# Antibody Fv swaps against a retroviral RNase H domain

The target is the RNase H type-1 domain of the Gag-Pro-Pol polyprotein from sheep pulmonary adenomatosis virus.

Target sequence: IPEATLIFTDGSSNGTAALIINHQTYYAQTSFSSAQVVELFAVHQALLTVPTSFNLFTDSSYVVGALQMIETVPIIGTTSPEVLNLFTLIQQVLHCRQHPCFFGHIRAHSTLPGALVQGNHTADVLTKQVFF

Starting Fv, numbered sequentially along each chain: VH: QVQLQQSGPRLVRPSQTLSLTCAISGDSEDDALIIWSWIRQSPSRGLEWLGRTSYINEWTDDYAVSVKSRITVNPDTSRNQFTLQLNSVTPEDTALYYCARTLNPPGRFLFAFGYWGQGTLVTVSS VL: QSALTQPASVSGSPGQSITISCTGTSSDFGNFYGISWYQQHPDKAPKVLLYEVNKPPSGVSSRFSGSKSGNTASLTISGLQAEDQADYHCSSYAFLLRYVFGGGTKLTVL

Folding the sequences together gives this model.
Amino acid sequence: IPEATLIFTDGSSNGTAALIINHQTYYAQTSFSSAQVVELFAVHQALLTVPTSFNLFTDSSYVVGALQMIETVPIIGTTSPEVLNLFTLIQQVLHCRQHPCFFGHIRAHSTLPGALVQGNHTADVLTKQVFF
Amino acid sequence: QVQLQQSGPRLVRPSQTLSLTCAISGDSEDDALIIWSWIRQSPSRGLEWLGRTSYINEWTDDYAVSVKSRITVNPDTSRNQFTLQLNSVTPEDTALYYCARTLNPPGRFLFAFGYWGQGTLVTVSS
Amino acid sequence: QSALTQPASVSGSPGQSITISCTGTSSDFGNFYGISWYQQHPDKAPKVLLYEVNKPPSGVSSRFSGSKSGNTASLTISGLQAEDQADYHCSSYAFLLRYVFGGGTKLTVL
Repeated sequence: IPEATLIFTDGSSNGTAALIINHQTYYAQTSFSSAQVVELFAVHQALLTVPTSFNLFTDSSYVVGALQMIETVPIIGTTSPEVLNLFTLIQQVLHCRQHPCFFGHIRAHSTLPGALVQGNHTADVLTKQVFF
Repeated sequence: QVQLQQSGPRLVRPSQTLSLTCAISGDSEDDALIIWSWIRQSPSRGLEWLGRTSYINEWTDDYAVSVKSRITVNPDTSRNQFTLQLNSVTPEDTALYYCARTLNPPGRFLFAFGYWGQGTLVTVSS
Repeated sequence: QSALTQPASVSGSPGQSITISCTGTSSDFGNFYGISWYQQHPDKAPKVLLYEVNKPPSGVSSRFSGSKSGNTASLTISGLQAEDQADYHCSSYAFLLRYVFGGGTKLTVL
């Protein structure tokens, strides 16, 4: 999305979610133990924080894959209650947002902010994407 | 270190515009995400968030539904201050008005009002 | 109207612990970590006690602690002191990009 806010997210198995919004780093500490859950939490925090259009990039293919399926979210019997709750919250925010947003998965080790500042190389490293 | 200093008139007549200014000092360079708000307090309604102006790549405004037809919040980055204008006031707008800024320390992500002005009691009467 | 429900008043004696509850809807608590608590002495502006449910900013005593379960957040004040006599407000930053406050709780230290 042209002129949209640039966001990077990352989550760790120690429960820390990181958001980089226009080159500044923000943290939230959670009690979640799965890096995948923490990364999904970081996406939810970005949705709550940035009301305007944004382009969000993550090295979590799980998160972008989950977002691609969010509108058809099947009831998955093996999905943890934490993940189901986060999906529900994300669905609610996406339904209520008034500005478009983009989510892209980029390969690990290419998530450095400098790589994006150096021009259009980001498009060459995207493996998954979804637009809302 | 961050301090919010409010100024503005304390008596406003009905149908006029309430105008308040909040000057921020001690806050300097962390400008990737700015959220500046106005909140008022009355005995009948308690604390009531009125609106904000925010900077993330651009300035945007969000206002409470109850006042959104009458309110404007304007940033003035050259003076590191912001204003509240509330049009067409009635006696129900009599309240203690606060400006506030989020607590946003480096490396932490917060949605709390960490810095408050001293408050300005504005009375609306003829 | 406030969207968050707090008891109107609570009381305790010096040295005791007290807990103040704050209850909202699932929509009000959609941001689990957007819960904050404020202390307000008479004729003073509110002062943040806790952010992100249970985290104190610099200079806030460890006597103040917070928790959240479901749609209820709690502020616990241990070792009550006379200067704790004040009004206490909870707030939440929920989805739909709005802030909501509780109605406030007056703490009396007997």

All structures and binding outcomes here are computed predictions, not measurements.

## Across the CDR loops

The first variant makes heavy-chain N104R and G107L in CDR-H3. Neither old residue has assignable contacts, because the starting design, the current lead, cannot be placed reliably on the target. Predicted outcome: binding likely as poor as the lead's. Added charge and bulk leave the placement unresolved.

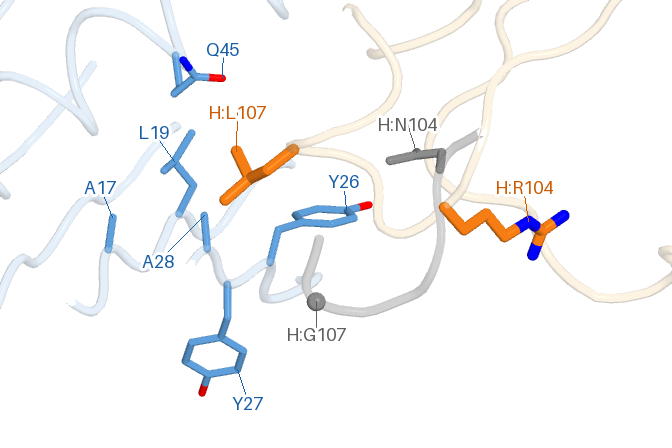
Heavy-chain N104R and G107L near target Leu19, Tyr26 and Tyr27, with the old binder overlaid on the new pose (old side chains gray, new orange, target blue). Dashes in these pictures mark polar contacts in a single prediction; the discussion ignores those that don't recur across predictions.

Heavy-chain D30Q (CDR-H1) joins light-chain Y33L (CDR-L1) and E52V (CDR-L2), replacing two acids and a ring whose partners are unknown. Per the model, binding moves neither up nor down. Removing negative charge yields no clear docking.

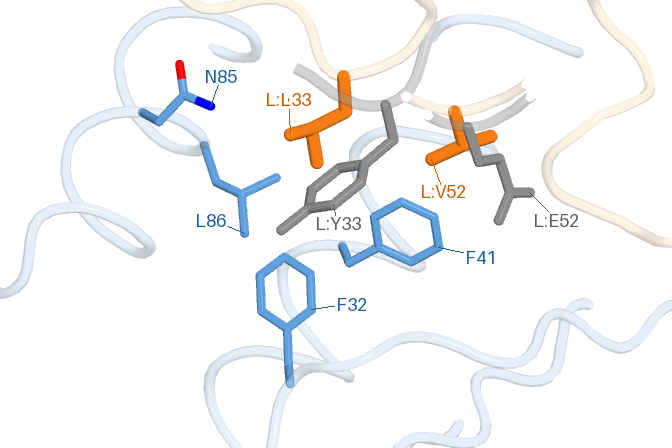
Light-chain Y33L and E52V, overlaid near target Phe32, Phe41 and Leu86.

Light-chain Y33S and F95H (CDR-L3) exchange two aromatics of undefined role for more polar residues. The variant's predicted affinity stays poor, and its position remains uncertain.

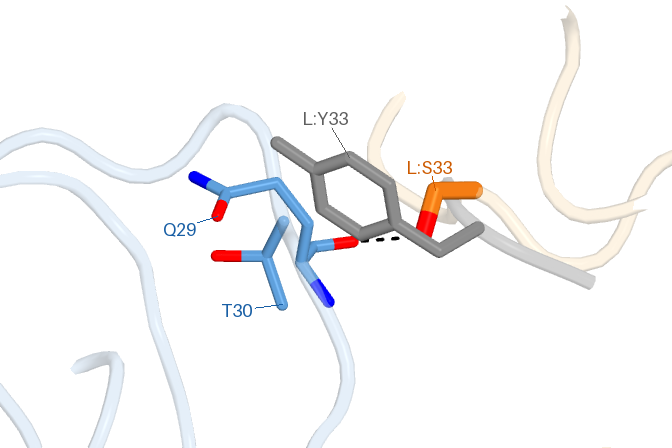
Light-chain Y33S, overlaid near target Gln29 and Thr30.

Heavy-chain F111Y adds a hydroxyl to CDR-H3, while light-chain G30L and N31M make CDR-L1 greasier. In the current lead, these swaps seem inconsequential for modelled binding, and no dependable contacts emerge.

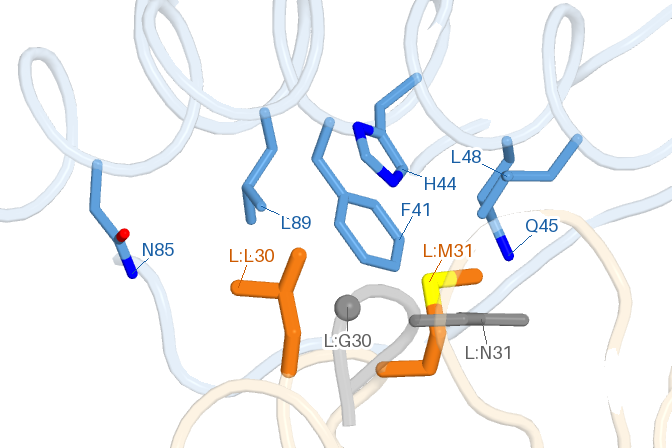
Light-chain G30L and N31M near target His44, Gln45 and Leu48.

Heavy-chain I56Y puts a ring into CDR-H2, and light-chain Y33S takes one from CDR-L1. If you make both, predicted binding stays put, with the interface still undefined.

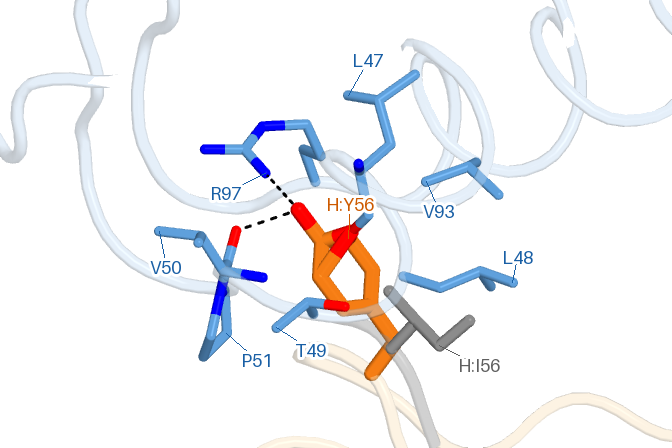
Heavy-chain I56Y, overlaid near target Thr49, Val50 and Pro51.

## CDR-H3 and surrounding loops

Heavy-chain R108P restricts the CDR-H3 backbone, and light-chain F95L trades an aromatic side chain for an aliphatic one. With these, the binder is expected to bind just as poorly, again without a settled orientation.

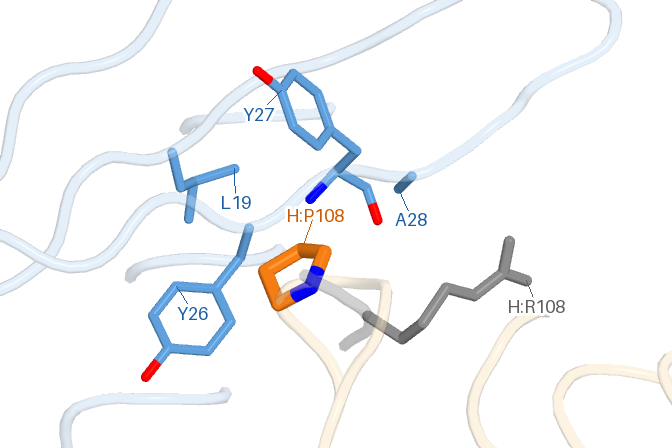
Heavy-chain R108P, overlaid near target Tyr26, Tyr27 and Ala28.

Heavy-chain R108M and F109T, with light-chain Y93M in CDR-L3, remove a charge and two rings. Predicted outcome: likely on par with the current lead. There are no trustworthy contacts to interpret.

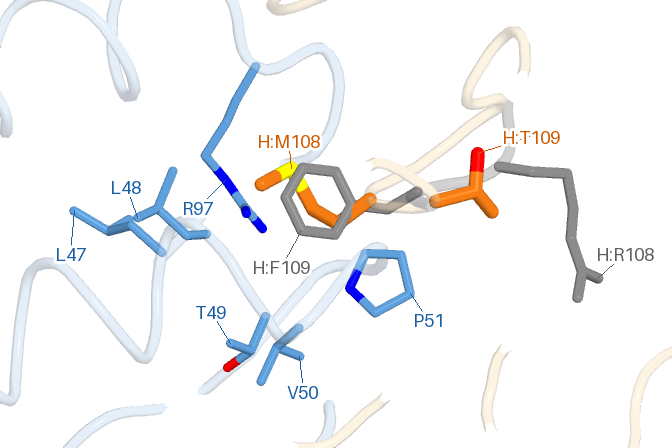
Heavy-chain R108M and F109T, overlaid near target Leu48, Thr49 and Pro51.

Heavy-chain D30L, T60I and G107F add a hydrophobic side chain to each heavy-chain loop. Per the model, binding does not move. This extra nonpolar surface is apparently insufficient to define a site.

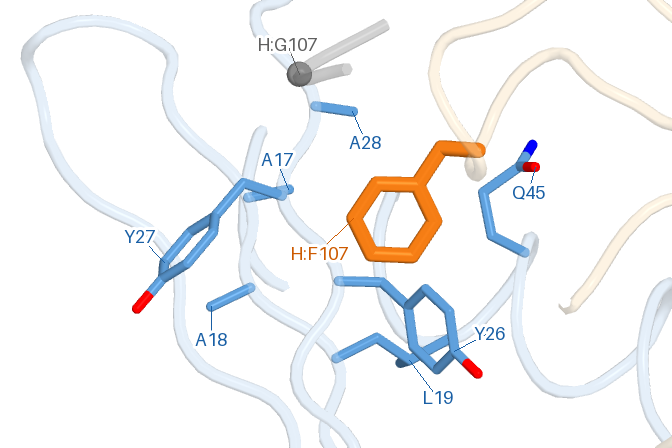
Heavy-chain G107F, overlaid near target Leu19, Tyr26 and Tyr27.

Light-chain N31V and Y33T put two beta-branched residues into CDR-L1. The variant's computed affinity remains equally poor, and its docking is still ambiguous.

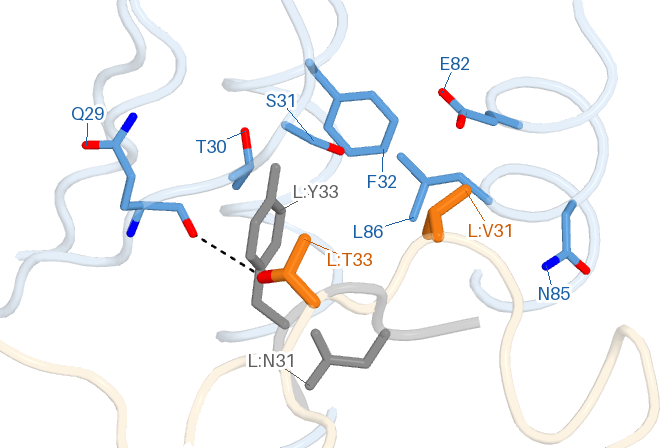
Light-chain N31V and Y33T, overlaid near target Thr30, Phe32 and Asn85.

Heavy-chain G107N and F109L come with light-chain Y93R, replacing a glycine and two aromatics with no assignable partners. In the current lead, the set seems strongly favorable to predicted binding, and this variant becomes the lead.

Heavy-chain Asn107 and Leu109 both form backbone-to-backbone hydrogen bonds with target Tyr27, in a strand. Leu109 also rests against target Leu19, Tyr26 and Gln45, while light-chain Arg93 hydrogen-bonds to target Thr49, in a helix. Holding strand and helix together plausibly fixes the orientation. No single swap can take the credit, and backbone bonds alone do not explain why these side chains outperform those tried earlier.

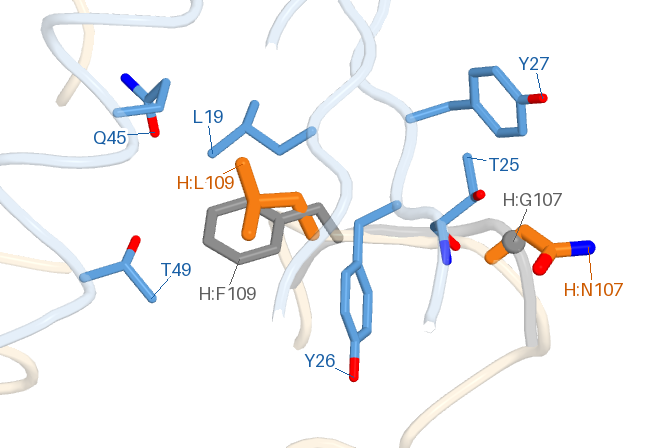
Heavy-chain G107N and F109L near target Leu19, Tyr26, Tyr27 and Gln45.

## CDR-H1 and CDR-H2

The next swaps are heavy-chain D31K, E58R and T60S. Asp31 grazes target Gln24 and Tyr26, Glu58 lies against target Thr52, and Thr60 against target Pro51. If you make all three, predicted binding stays about level, so the lead is unchanged.

Heavy-chain Arg58 keeps the Thr52 contact and hydrogen-bonds to the backbone of target Glu3, but Lys31 has no lasting partner and Ser60 only brushes the target. Small gains and losses may cancel.

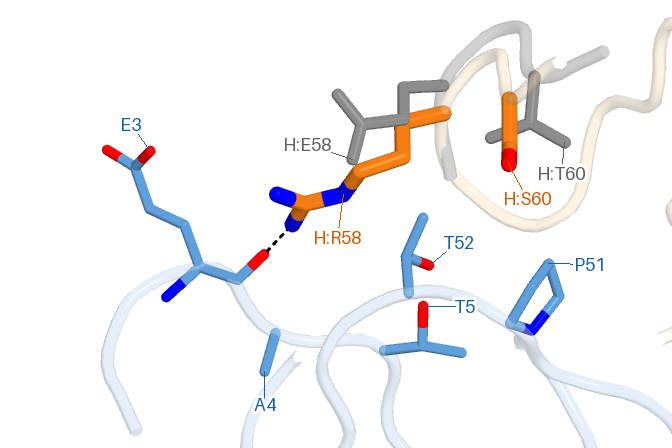
Heavy-chain E58R and T60S near target Glu3, Pro51 and Thr52.

## The light-chain loops and the target helices

Light-chain G30E and F95R follow. Gly30 only skims target His44 and Leu89, while Phe95 sits against target Leu48 and Val93. With both swaps, the binder is expected to bind more tightly, and they are carried forward.

Light-chain Glu30 hydrogen-bonds to target His44 and lies along His44, Leu48 and Leu89. Light-chain Arg95 meets target Cys96. Glutamate probably suits this spot because its methylenes cover the leucines while its carboxylate reaches the histidine, though either swap could drive the gain.

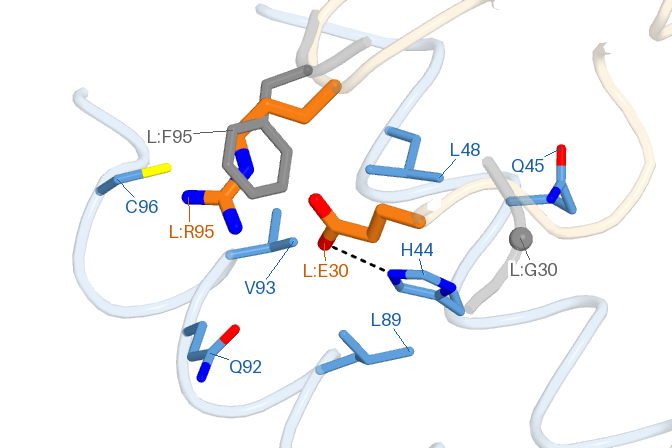
Light-chain G30E and F95R near target His44, Leu48, Leu89 and Cys96.

Light-chain N31D and F32P alter adjacent CDR-L1 residues. Asn31 hydrogen-bonds to target Gln45 through both backbone and side chain, and touches target Leu48. Light-chain Phe32 nestles among target Phe32, Phe41, Leu86 and Leu89. Predicted outcome: binding likely looser than that of the current lead, which stays.

Light-chain Asp31 retains the side-chain bond and Leu48 contact but loses the backbone bond. Light-chain Pro32 merely grazes target His44, and light-chain Glu30 lets go of His44 and Leu89. Removing the ring from a hydrophobic patch and constraining the loop may both contribute.

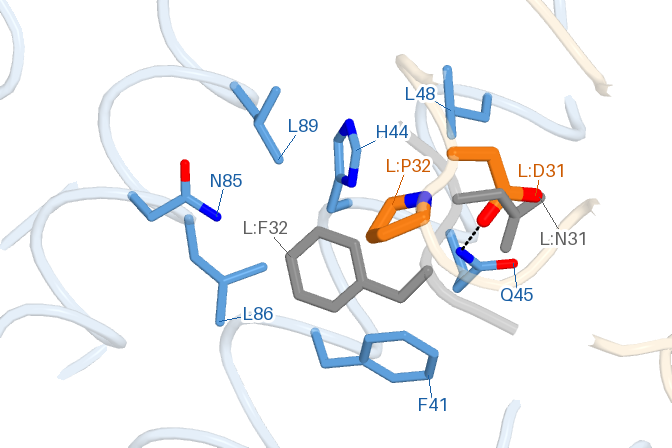
Light-chain N31D and F32P near target Phe41, His44, Gln45 and Leu89.

Light-chain N31D is now paired with Y33F. Asn31 holds target Gln45 as before, while Tyr33 leans on target Thr30 and Phe41 and hydrogen-bonds to the backbone and side chain of target Ser31. Per the model, binding moves downward, and the pair is set aside.

Light-chain Phe33 preserves the packing but, lacking a hydroxyl, makes neither Ser31 bond. The backbone bond to target Gln45 also goes, as does light-chain Glu30's hold on target His44. These losses probably outweigh new heavy-chain contacts with target Ile21, Tyr26 and Thr49.

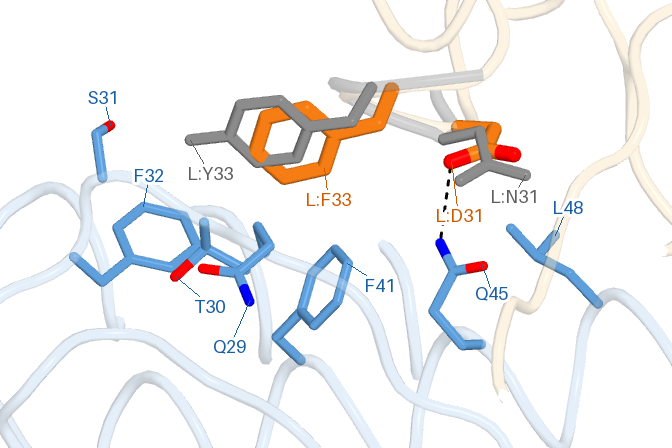
Light-chain N31D and Y33F near target Ser31, Phe41 and Gln45.

Another variant combines light-chain N31D, Y33F and A94L. Asn31 and Tyr33 start with the same partners, and Ala94, in CDR-L3, has no persistent target contact. The variant's predicted affinity increases slightly, and all three swaps enter the lead.

Light-chain Asp31 behaves as before, and Phe33 additionally reaches target Gln29. Heavy-chain Asn57 and Phe111 gain packing against target Asn22 and Thr49, respectively, and light-chain Arg93 against target Leu48. The heavy chain gives up two backbone bonds to target Gln24 and a contact with target Tyr26. Only A94L separates this variant from the previous one, so it accounts for the difference in this background. Leu94 makes no steady contact either, so it may act indirectly by repositioning nearby loops.

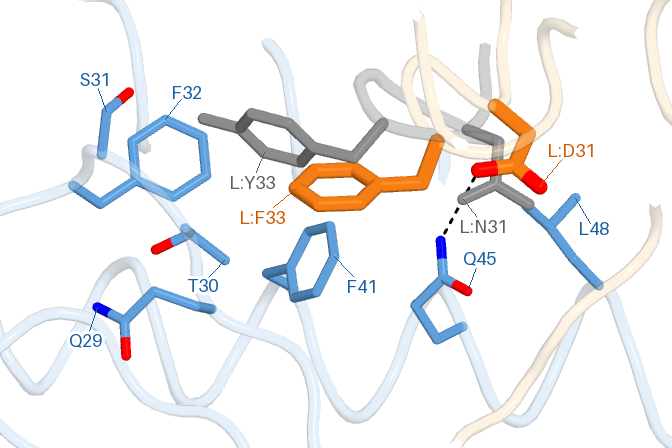
Light-chain N31D and Y33F near target Gln29, Thr30, Phe41 and Gln45.

## CDR-H1 with the light-chain loops

Heavy-chain A32R accompanies light-chain E30G. Ala32 touches target Gln24, and Glu30 engages target His44, Leu48 and Leu89. The pair seems unfavorable to predicted binding, and the current lead stands.

Heavy-chain Arg32 still touches Gln24, but light-chain Gly30 loses the hydrogen bond and most packing, and neighboring Asp31 slips off target Leu48. Heavy-chain contacts show both gains and losses. This supports a role for the glutamate, although the arginine may share the blame.

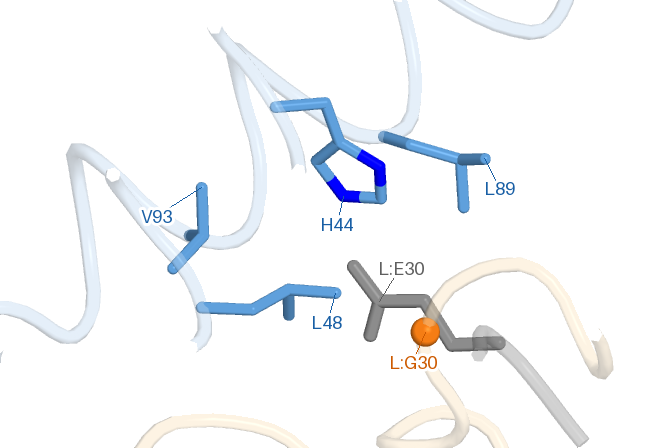
Light-chain E30G near target His44, Leu48 and Leu89.

Heavy-chain A32D comes with light-chain N54S (CDR-L2) and L96A (CDR-L3). Ala32 touches target Gln24, Asn54 has no regular partner, and Leu96 rests on target Pro51 while bonding backbone-to-backbone with target Leu48. If you make these swaps, predicted binding stays roughly put, and none is kept.

Heavy-chain Asp32 still meets Gln24, and light-chain Ser54 remains unengaged. Light-chain Ala96 loses Pro51 but keeps the backbone bond, which may matter more than its side chain. New heavy-chain hydrogen bonds to target Gln24 and Tyr27 could also offset contacts lost at target Val50, Pro51 and Gln92.

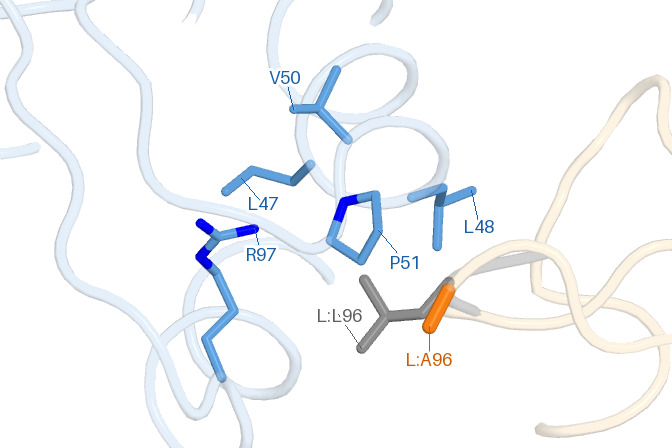
Light-chain L96A near target Leu48, Val50 and Pro51.

## The whole interface

The best design carries heavy-chain G107N and F109L with light-chain G30E, N31D, Y33F, Y93R, A94L and F95R. It is predicted to bind far better than the start, with moderate confidence in its interface.

Final Fv: VH: QVQLQQSGPRLVRPSQTLSLTCAISGDSEDDALIIWSWIRQSPSRGLEWLGRTSYINEWTDDYAVSVKSRITVNPDTSRNQFTLQLNSVTPEDTALYYCARTLNPPNRLLFAFGYWGQGTLVTVSS VL: QSALTQPASVSGSPGQSITISCTGTSSDFEDFFGISWYQQHPDKAPKVLLYEVNKPPSGVSSRFSGSKSGNTASLTISGLQAEDQADYHCSSRLRLLRYVFGGGTKLTVL

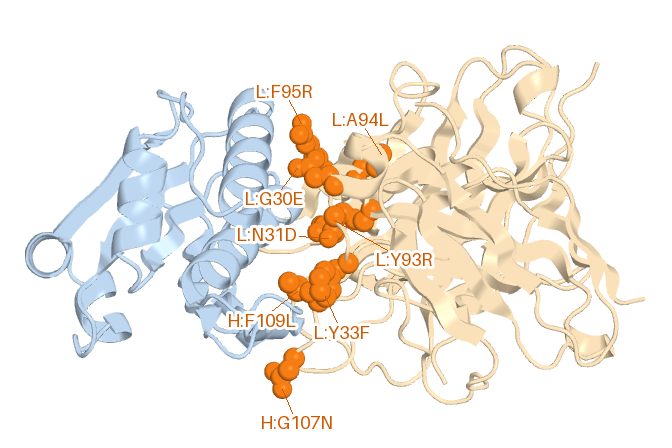
The final complex, with the target pale blue, the binder pale orange and side chains that differ from the start as orange spheres.

The predictions favor a binder that spans the target's Tyr26–Tyr27 strand and its helical surface from His44 to Thr49. The largest gain comes with three residues together: heavy-chain Asn107 pairing with the strand backbone, an aliphatic heavy-chain Leu109 against target Tyr26, and a long hydrogen-bond donor, light-chain Arg93, reaching target Gln45 and Thr49. CDR-H2 adds contacts around target Asn22 and Thr49–Thr52.

On the helices, the predictions favor long side chains with polar tips: light-chain Glu30 at target His44 and Leu48, and light-chain Arg95 at target Gln92 and Cys96. They favor light-chain Asp31 and Phe33 only alongside Leu94, and then slightly. On the evidence of combined swaps, they argue against returning light-chain position 30 to glycine, replacing light-chain Phe32 with proline, or relying on added hydrophobic bulk alone.